# Fitting a nanobody to the strands and loops of a DUF4926 protein

The site on this DUF4926 domain-containing protein poses a mixed chemical problem. Its strands present aliphatic side chains and backbone hydrogen-bonding groups, interspersed with or bordered by carboxylates, histidines and tyrosines. A binder has to cover the nonpolar surface while compensating the polar groups it takes out of water. Here the binder is a 118-residue nanobody. All structures and effects on binding are computed, and none has been measured experimentally.

Target sequence: MIRELDTVVLRHDIDEYGLKQGDIGAVVHCYSDGNAFEVEFVTAEGRTIAVLTLTSKDIRLMSKKEILHVREIVGQTT

Starting nanobody: QVQLQESGGGLVQPGGSLRLSCAASGFTSKYYTWSWVRQAPGEGREWVSSILSSNDRTYYADSVKGRFTIARDNVKNTLYLLMDSLKSDDTAVYYCARSEADLSRISWGQGTQVTVSS

Structure prediction before any mutation:
């Protein structure tokens, strides 16, 4: 179950912000019905890319067997 | 689907102030994040600020903290960005954006131009 402060993984691209499937976000708020979340996406330096309202259709918990991979945000939103 | 329209942009001197507005109409969901995002010429989009529908918790980019204030008026269904101490680096088109639960896409306004020049 996704909870506040969990690390979550995007299930699909969000082209408007240059975010890609597999990008990592942090849950900053869980709505009371447990079906919607506010998720913050940040760079390694701590710069916020977006704060978005997402659902379990958009995000999942990171699997314990996953290896973290880094992606430079170079696909500019244009 | 929600429709968004920005207003309040203009030409302003460094150190000046502006208030941007974003009126929302059409279908809306119970839960959403309402945001300001800006884009300078030849640059990518830069997230500026967000406010959460549920508790009005606010978030700001480091570049604008202490100078910009995001607020919403739930009665008028309007988002505001109060910009103080404006700098030349704040020159951009400012977009209002809304991310809603149960929607797969983000709604965007048409943008309003802010120009800070001496």
């Amino acid at each position: 179950m996704i909870r506040e402060l969990d690390t979550v993984v995007l299930r699909h691209d969000i082209d408007e912000y240059g975010l890609k499937q597999g990008d990592i976000g942090a849950v900053v708020h869980c709505y009371s019905d447990g079906n919607a979340f506010e998720v913050e996406f940040v760079t390694a330096e701590g710069r916020t890319i977006a704060v978005l309202t997402l659902t379990s259709k958009d995000i999942r918990l990171m699997s314990k067997k996953e290896i973290l991979h880094v992606r430079e945000i170079v696909g500019q939103t244009t | 689907q929600v429709q968004l329209q920005e207003s309040g942009g203009g030409l302003v001197q460094p150190g000046g102030s502006l208030r941007l507005s974003c009126a929302a109409s059409g279908f809306t969901s119970k839960y959403y994040t309402w945001s300001w995002v800006r884009q300078a010429p030849g640059e990518g989009r830069e997230w500026v600020s967000s406010i959460l529908s549920s508790n009005d918790r606010t978030y700001y980019a480091d570049s604008v903290k202490g100078r910009f204030t995001i607020a919403r008026d739930n009665v008028k269904n309007t988002l505001y960005l109060l910009m103080d101490s404006l700098k030349s680096d704040d020159t951009a088109v400012y977009y209002c954006a809304r991310s809603e639960a149960d929607l797969s896409r983000i709604s965007w306004g048409q943008g309003t131009q802010v120009t800070v020049s001496s």

Numbering runs sequentially along each chain and follows no antibody scheme. In the starting model, binder Thr33 and Ser99 hydrogen-bond to target Thr53, while framework Trp47 lies along target Thr48 to Val51. Binder Val37, Ile106 and Trp108 gather around target Tyr17. Each trial modifies the incumbent, the best design so far.

## Trial 1: S54Y

Binder Ser54, in CDR2, hydrogen-bonds to target His29 and rests against target Tyr31. The S54Y mutant is classed as affinity-neutral in the prediction, so the starting design stays. Tyrosine contacts both rings without the hydrogen bond. Elsewhere, binder Ser50 leaves target Val51, and binder Ser99 loses a backbone hydrogen bond to target Thr53. Added aromatic packing may offset these losses.

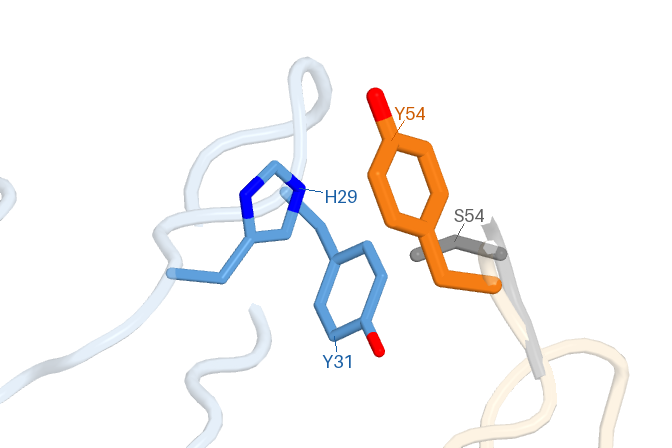
S54Y beside target His29 and Tyr31, with the old side chain in gray, the new one in orange and target residues in blue. Each close-up shows one of several predicted models, with close polar atoms joined by dashes; the discussion ignores those that don't recur across predictions.

## Trial 2: S54H

Histidine now replaces the same serine beside target His29 and Tyr31. Predicted binding by the S54H variant resembles that of the incumbent, which is retained. The imidazole also trades the hydrogen bond for packing against both rings, suggesting that this bond is replaceable.

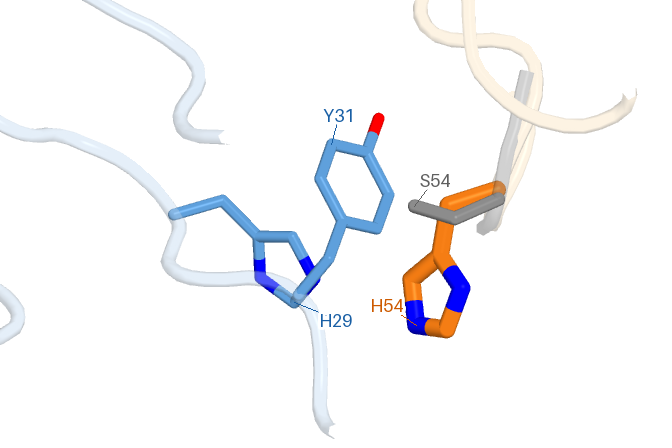
S54H with target His29 and Tyr31.

## Trial 3: T33K

Binder Thr33, in CDR1, hydrogen-bonds to target Glu38 and Thr53, with backbone groups joining in at Thr53, and contacts target Val51 and Leu52. If T33K is made, the nanobody is expected to bind far worse, and the replacement is dropped. The variant cannot be placed reliably on the target. Although lysine complements the charge of Glu38, it probably cannot reproduce threonine's short-range bonds.

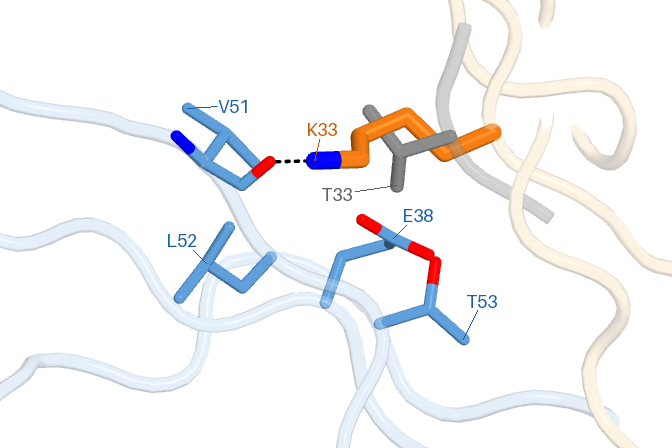
T33K with target Glu38, Val51, Leu52 and Thr53.

## Trial 4: A101H

Binder Ala101, in CDR3, only grazes target Ala36, Thr53 and Thr55. Relative to the incumbent, A101H makes the nanobody a poorer predicted binder and is set aside. The modelled arrangement is uncertain, but there may be too little room here for a ring.

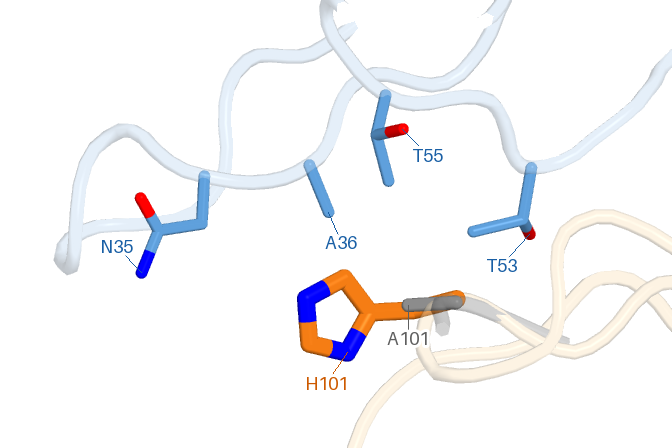
A101H with target Asn35, Ala36, Thr53 and Thr55.

## Trial 5: E100Q

Binder Glu100, also in CDR3, makes marginal contact with target Thr53. Under E100Q, the computed interaction is essentially unaffected, and the incumbent stands. Glutamine is just as peripheral, while binder Trp47 loses contact with target Ile49 and Ala50. The negative charge appears to matter little.

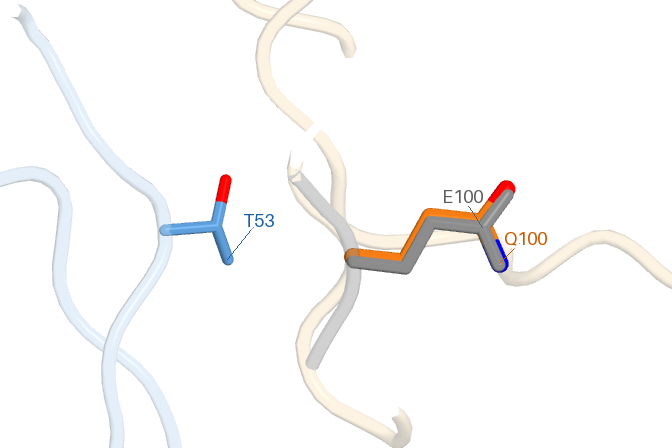
E100Q with target Thr53.

## Trial 6: Y31V

The binder's Tyr31, in CDR1, lies against the target's own Tyr31. The modelled interaction of the Y31V variant keeps about the strength of the incumbent, which stays in place. Valine still touches the target ring, so a smaller nonpolar surface seems sufficient.

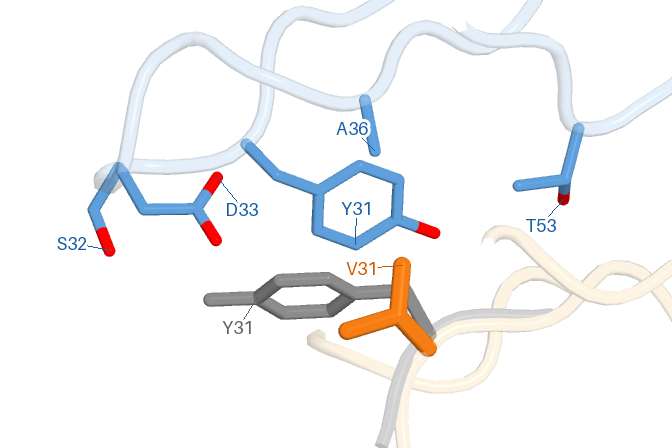
Y31V with target Tyr31, Ser32, Asp33, Ala36 and Thr53.

## Trial 7: D102I

Binder Asp102, in CDR3, has no persistent partner on the target. The prediction classes D102I as strongly affinity-reducing, and aspartate is kept. No dependable structure of the complex emerges, and direct contacts do not explain the loss. Aspartate might support the loop's conformation in a way that isoleucine cannot.

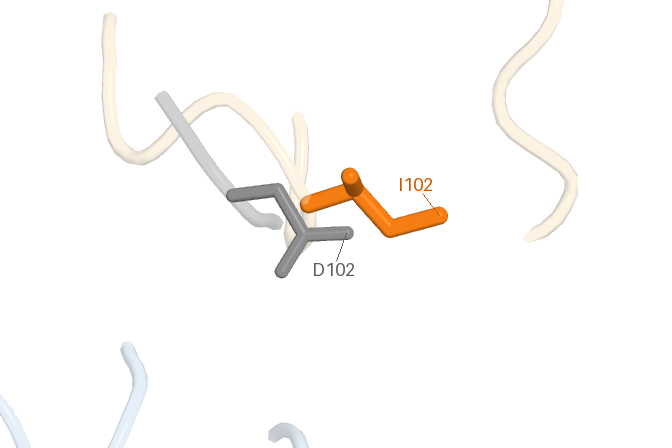
D102I, with no target residue near enough to be drawn.

## Trial 8: Y31K

Lysine replaces binder Tyr31, the CDR1 ring that contacts target Tyr31. Predicted binding by the Y31K variant surpasses that of the incumbent, and it takes over. Lysine preserves the packing and adds a salt bridge to target Asp33. Since valine also preserves the packing but brings no gain, the charge pair is the likely benefit.

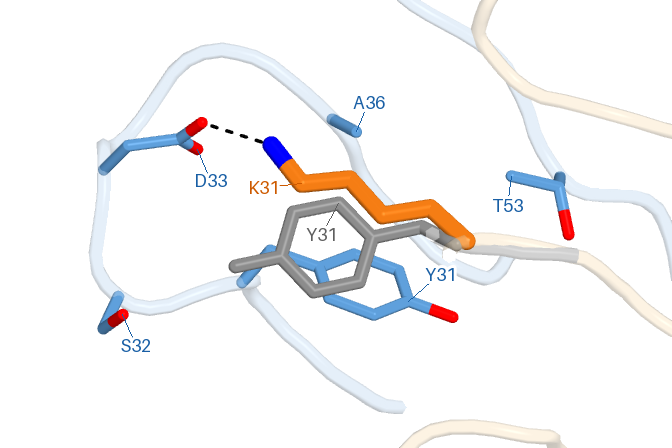
Y31K with target Tyr31, Ser32, Asp33, Ala36 and Thr53.

## Trial 9: I106P

Binder Ile106, in CDR3, sits against target Glu16, Tyr17 and Leu52. If I106P is made, the nanobody is expected to bind better, so proline joins Lys31 in the incumbent.

Proline retains the Glu16 and Tyr17 contacts and exchanges target Leu52 for Ile14. The neighbouring binder Arg105 forms a salt bridge with target Glu16, and framework Arg45 reaches target Thr78, although binder Thr33 loses its bond to the backbone of target Thr53. By restricting the backbone, proline may hold CDR3 in a shape that suits this target loop.

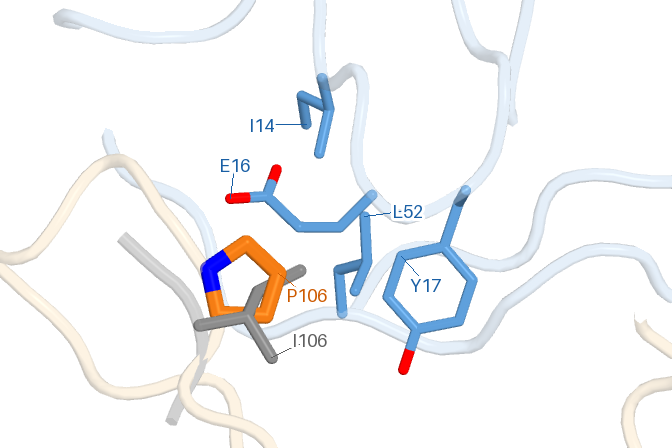
I106P with target Ile14, Glu16, Tyr17 and Leu52.

## Trial 10: T33M

Binder Thr33 still hydrogen-bonds to target Glu38 and Thr53 and touches target Val51 and Leu52. Relative to the incumbent, T33M gives a far poorer predicted binder and is discarded. Its placement is too uncertain to assign contacts. Methionine is flexible and uncharged, so the earlier loss with lysine probably reflects more than charge: both are longer than threonine and lack its hydroxyl.

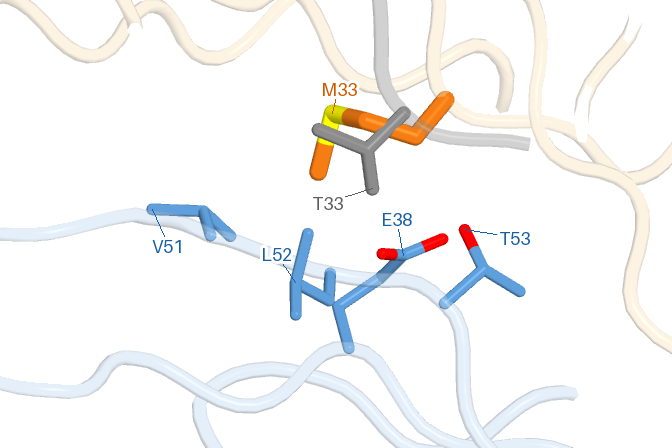
T33M with target Glu38, Val51, Leu52 and Thr53.

## Trial 11: S53D

Binder Ser53, in CDR2, hydrogen-bonds to target Tyr31 in the incumbent. Under S53D, interaction with the target is predicted to be strongly disfavoured, and serine stays. The model finds no convincing binding geometry. A carboxylate here could be repelled by target Glu38, or be costly to remove from water.

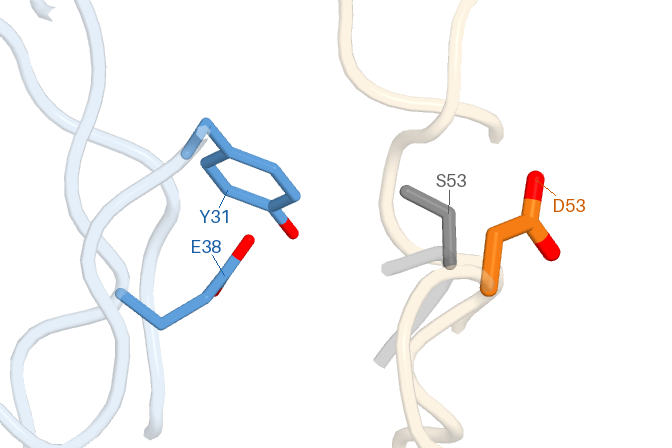
S53D with target Tyr31 and Glu38.

## Trial 12: T33L

Leucine replaces binder Thr33 amid target Glu38, Val51, Leu52 and Thr53. The computed interaction of the T33L variant loses much strength against the incumbent, which is retained. Again the orientation is unresolved. Leucine might suit the aliphatic neighbours, but like lysine and methionine it adds bulk and removes the hydroxyl. These trials cannot separate the two effects.

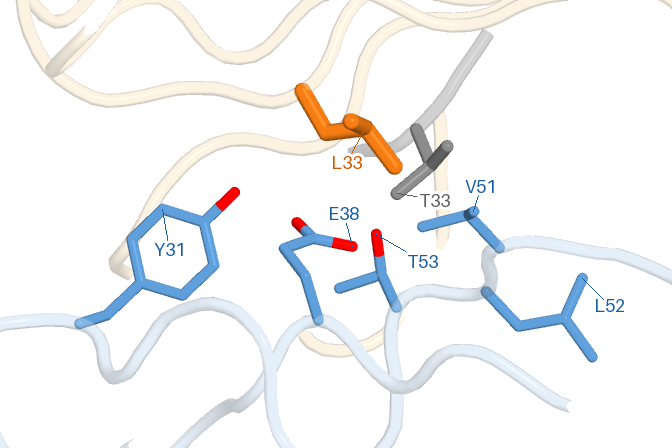
T33L with target Tyr31, Glu38, Val51, Leu52 and Thr53.

## Trial 13: A101T

Threonine replaces binder Ala101, which lightly brushes target Ala36, Thr53 and Thr55. The A101T mutant is classed as affinity-reducing in the prediction and is not kept. The same contacts remain faint, while binder Tyr59 gains one with target Val28, so contacts offer no clear explanation. Taken with histidine, the result suggests that this loop position prefers a small residue.

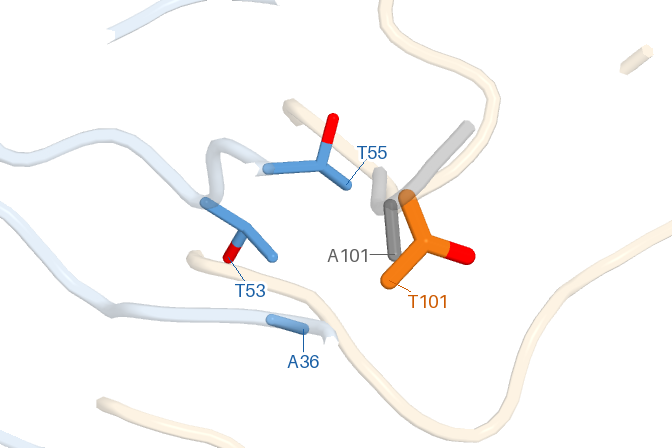
A101T with target Ala36, Thr53 and Thr55.

## Trial 14: R105N

Binder Arg105, in CDR3, lies against target Glu16 and forms a salt bridge with it. Modelled binding by the R105N variant resembles that of the incumbent, so arginine remains. Asparagine only skims target Asp13, Ile14 and Glu16, and binder Arg45 loses target Thr78. The salt bridge seems to contribute little, making it an unlikely main source of the gain from I106P.

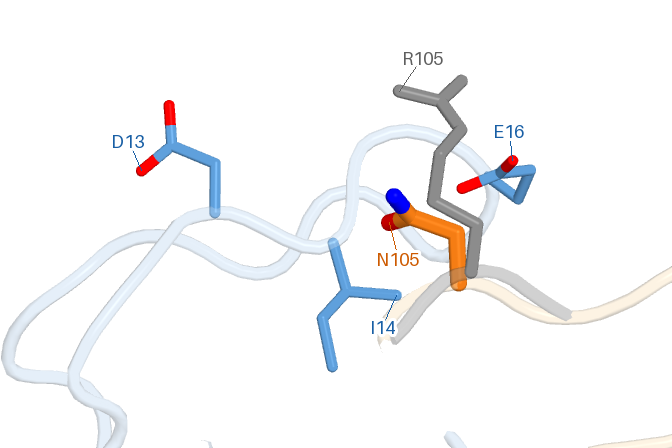
R105N with target Asp13, Ile14 and Glu16.

## Trial 15: L52R

Binder Leu52, in CDR2, places a nonpolar side chain against target Glu38. If L52R is made, the nanobody is expected to bind better, and this variant becomes the incumbent.

Arginine forms a salt bridge with Glu38 and hydrogen-bonds to target His29 and the backbone of target Val28. Binder Tyr59 gains a hydrogen bond to Glu38 and contact with target Val51, while binder Thr33 recovers its bond to the backbone of target Thr53. Binder Tyr32, Arg45 and Ser54 lose contacts with target Tyr31, Thr78 and His29, respectively. The likely advantage is that the guanidinium satisfies polar groups that leucine cannot.

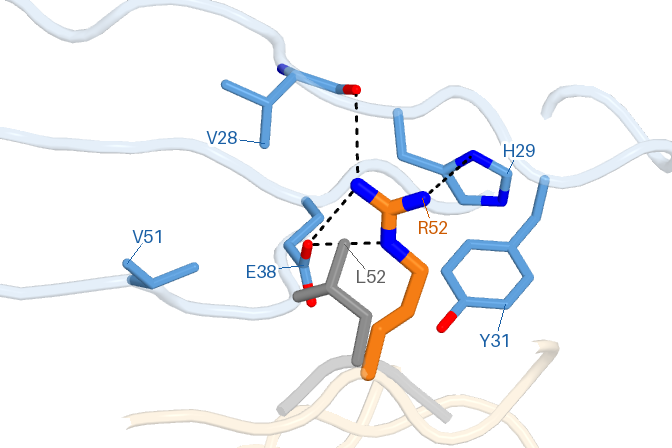
L52R with target Val28, His29, Tyr31, Glu38 and Val51.

## Trial 16: S50T

Binder Ser50, in CDR2, rests against target Val51. Relative to the incumbent, S50T makes the nanobody a far poorer predicted binder and is dropped. Threonine still touches Val51, but binder Trp47 no longer does. Binder Thr33 exchanges its hydrogen bond to target Glu38 for simple packing, loses target Leu52 and bonds to the Val51 backbone. The added methyl group seems to disturb a closely fitted cluster.

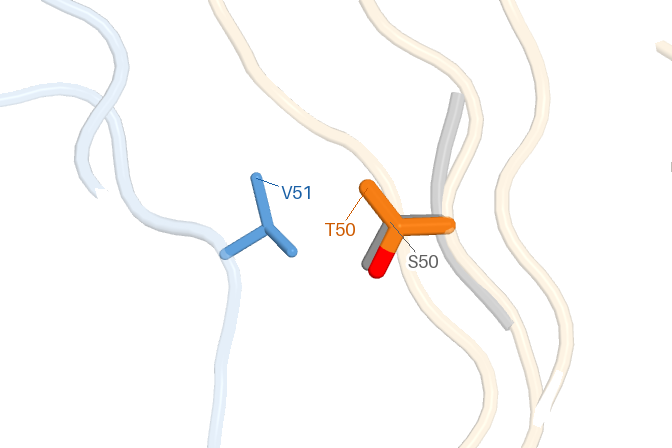
S50T with target Val51.

## The resulting design

The best design comes from trial 15 and carries Y31K, L52R and I106P. It is predicted to bind far better than the start, and its interface is modelled with confidence.

Final nanobody: QVQLQESGGGLVQPGGSLRLSCAASGFTSKKYTWSWVRQAPGEGREWVSSIRSSNDRTYYADSVKGRFTIARDNVKNTLYLLMDSLKSDDTAVYYCARSEADLSRPSWGQGTQVTVSS

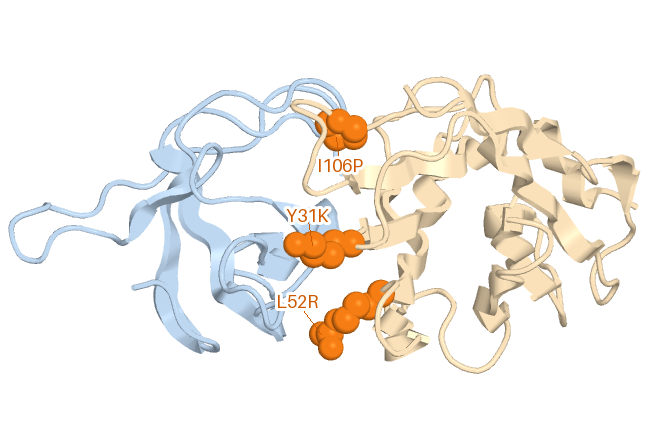
The whole final complex, with the target in pale blue, the binder in pale orange and side chains that differ from the start as orange spheres.

## What this target wants from a binder

The predictions favor small hydroxyl-bearing residues against the strand carrying target Val51, namely threonine at binder position 33 and serine at 50. Nearby, they favor positive side chains that reach target carboxylates: Lys31 for Asp33, and Arg52 for Glu38 and its polar neighbours. Proline at binder position 106 suits the target loop around Ile14 and Tyr17. Framework Trp47 and Trp108 supply further packing, though no trial replaces them.

The models tolerate the replacements tried at binder positions 54, 100 and 105, and the last shows that not every salt bridge improves predicted binding. They argue against extra bulk at binder positions 33, 50 and 101, a carboxylate at 53, and isoleucine in place of Asp102, even though that aspartate has no lasting contact with the target.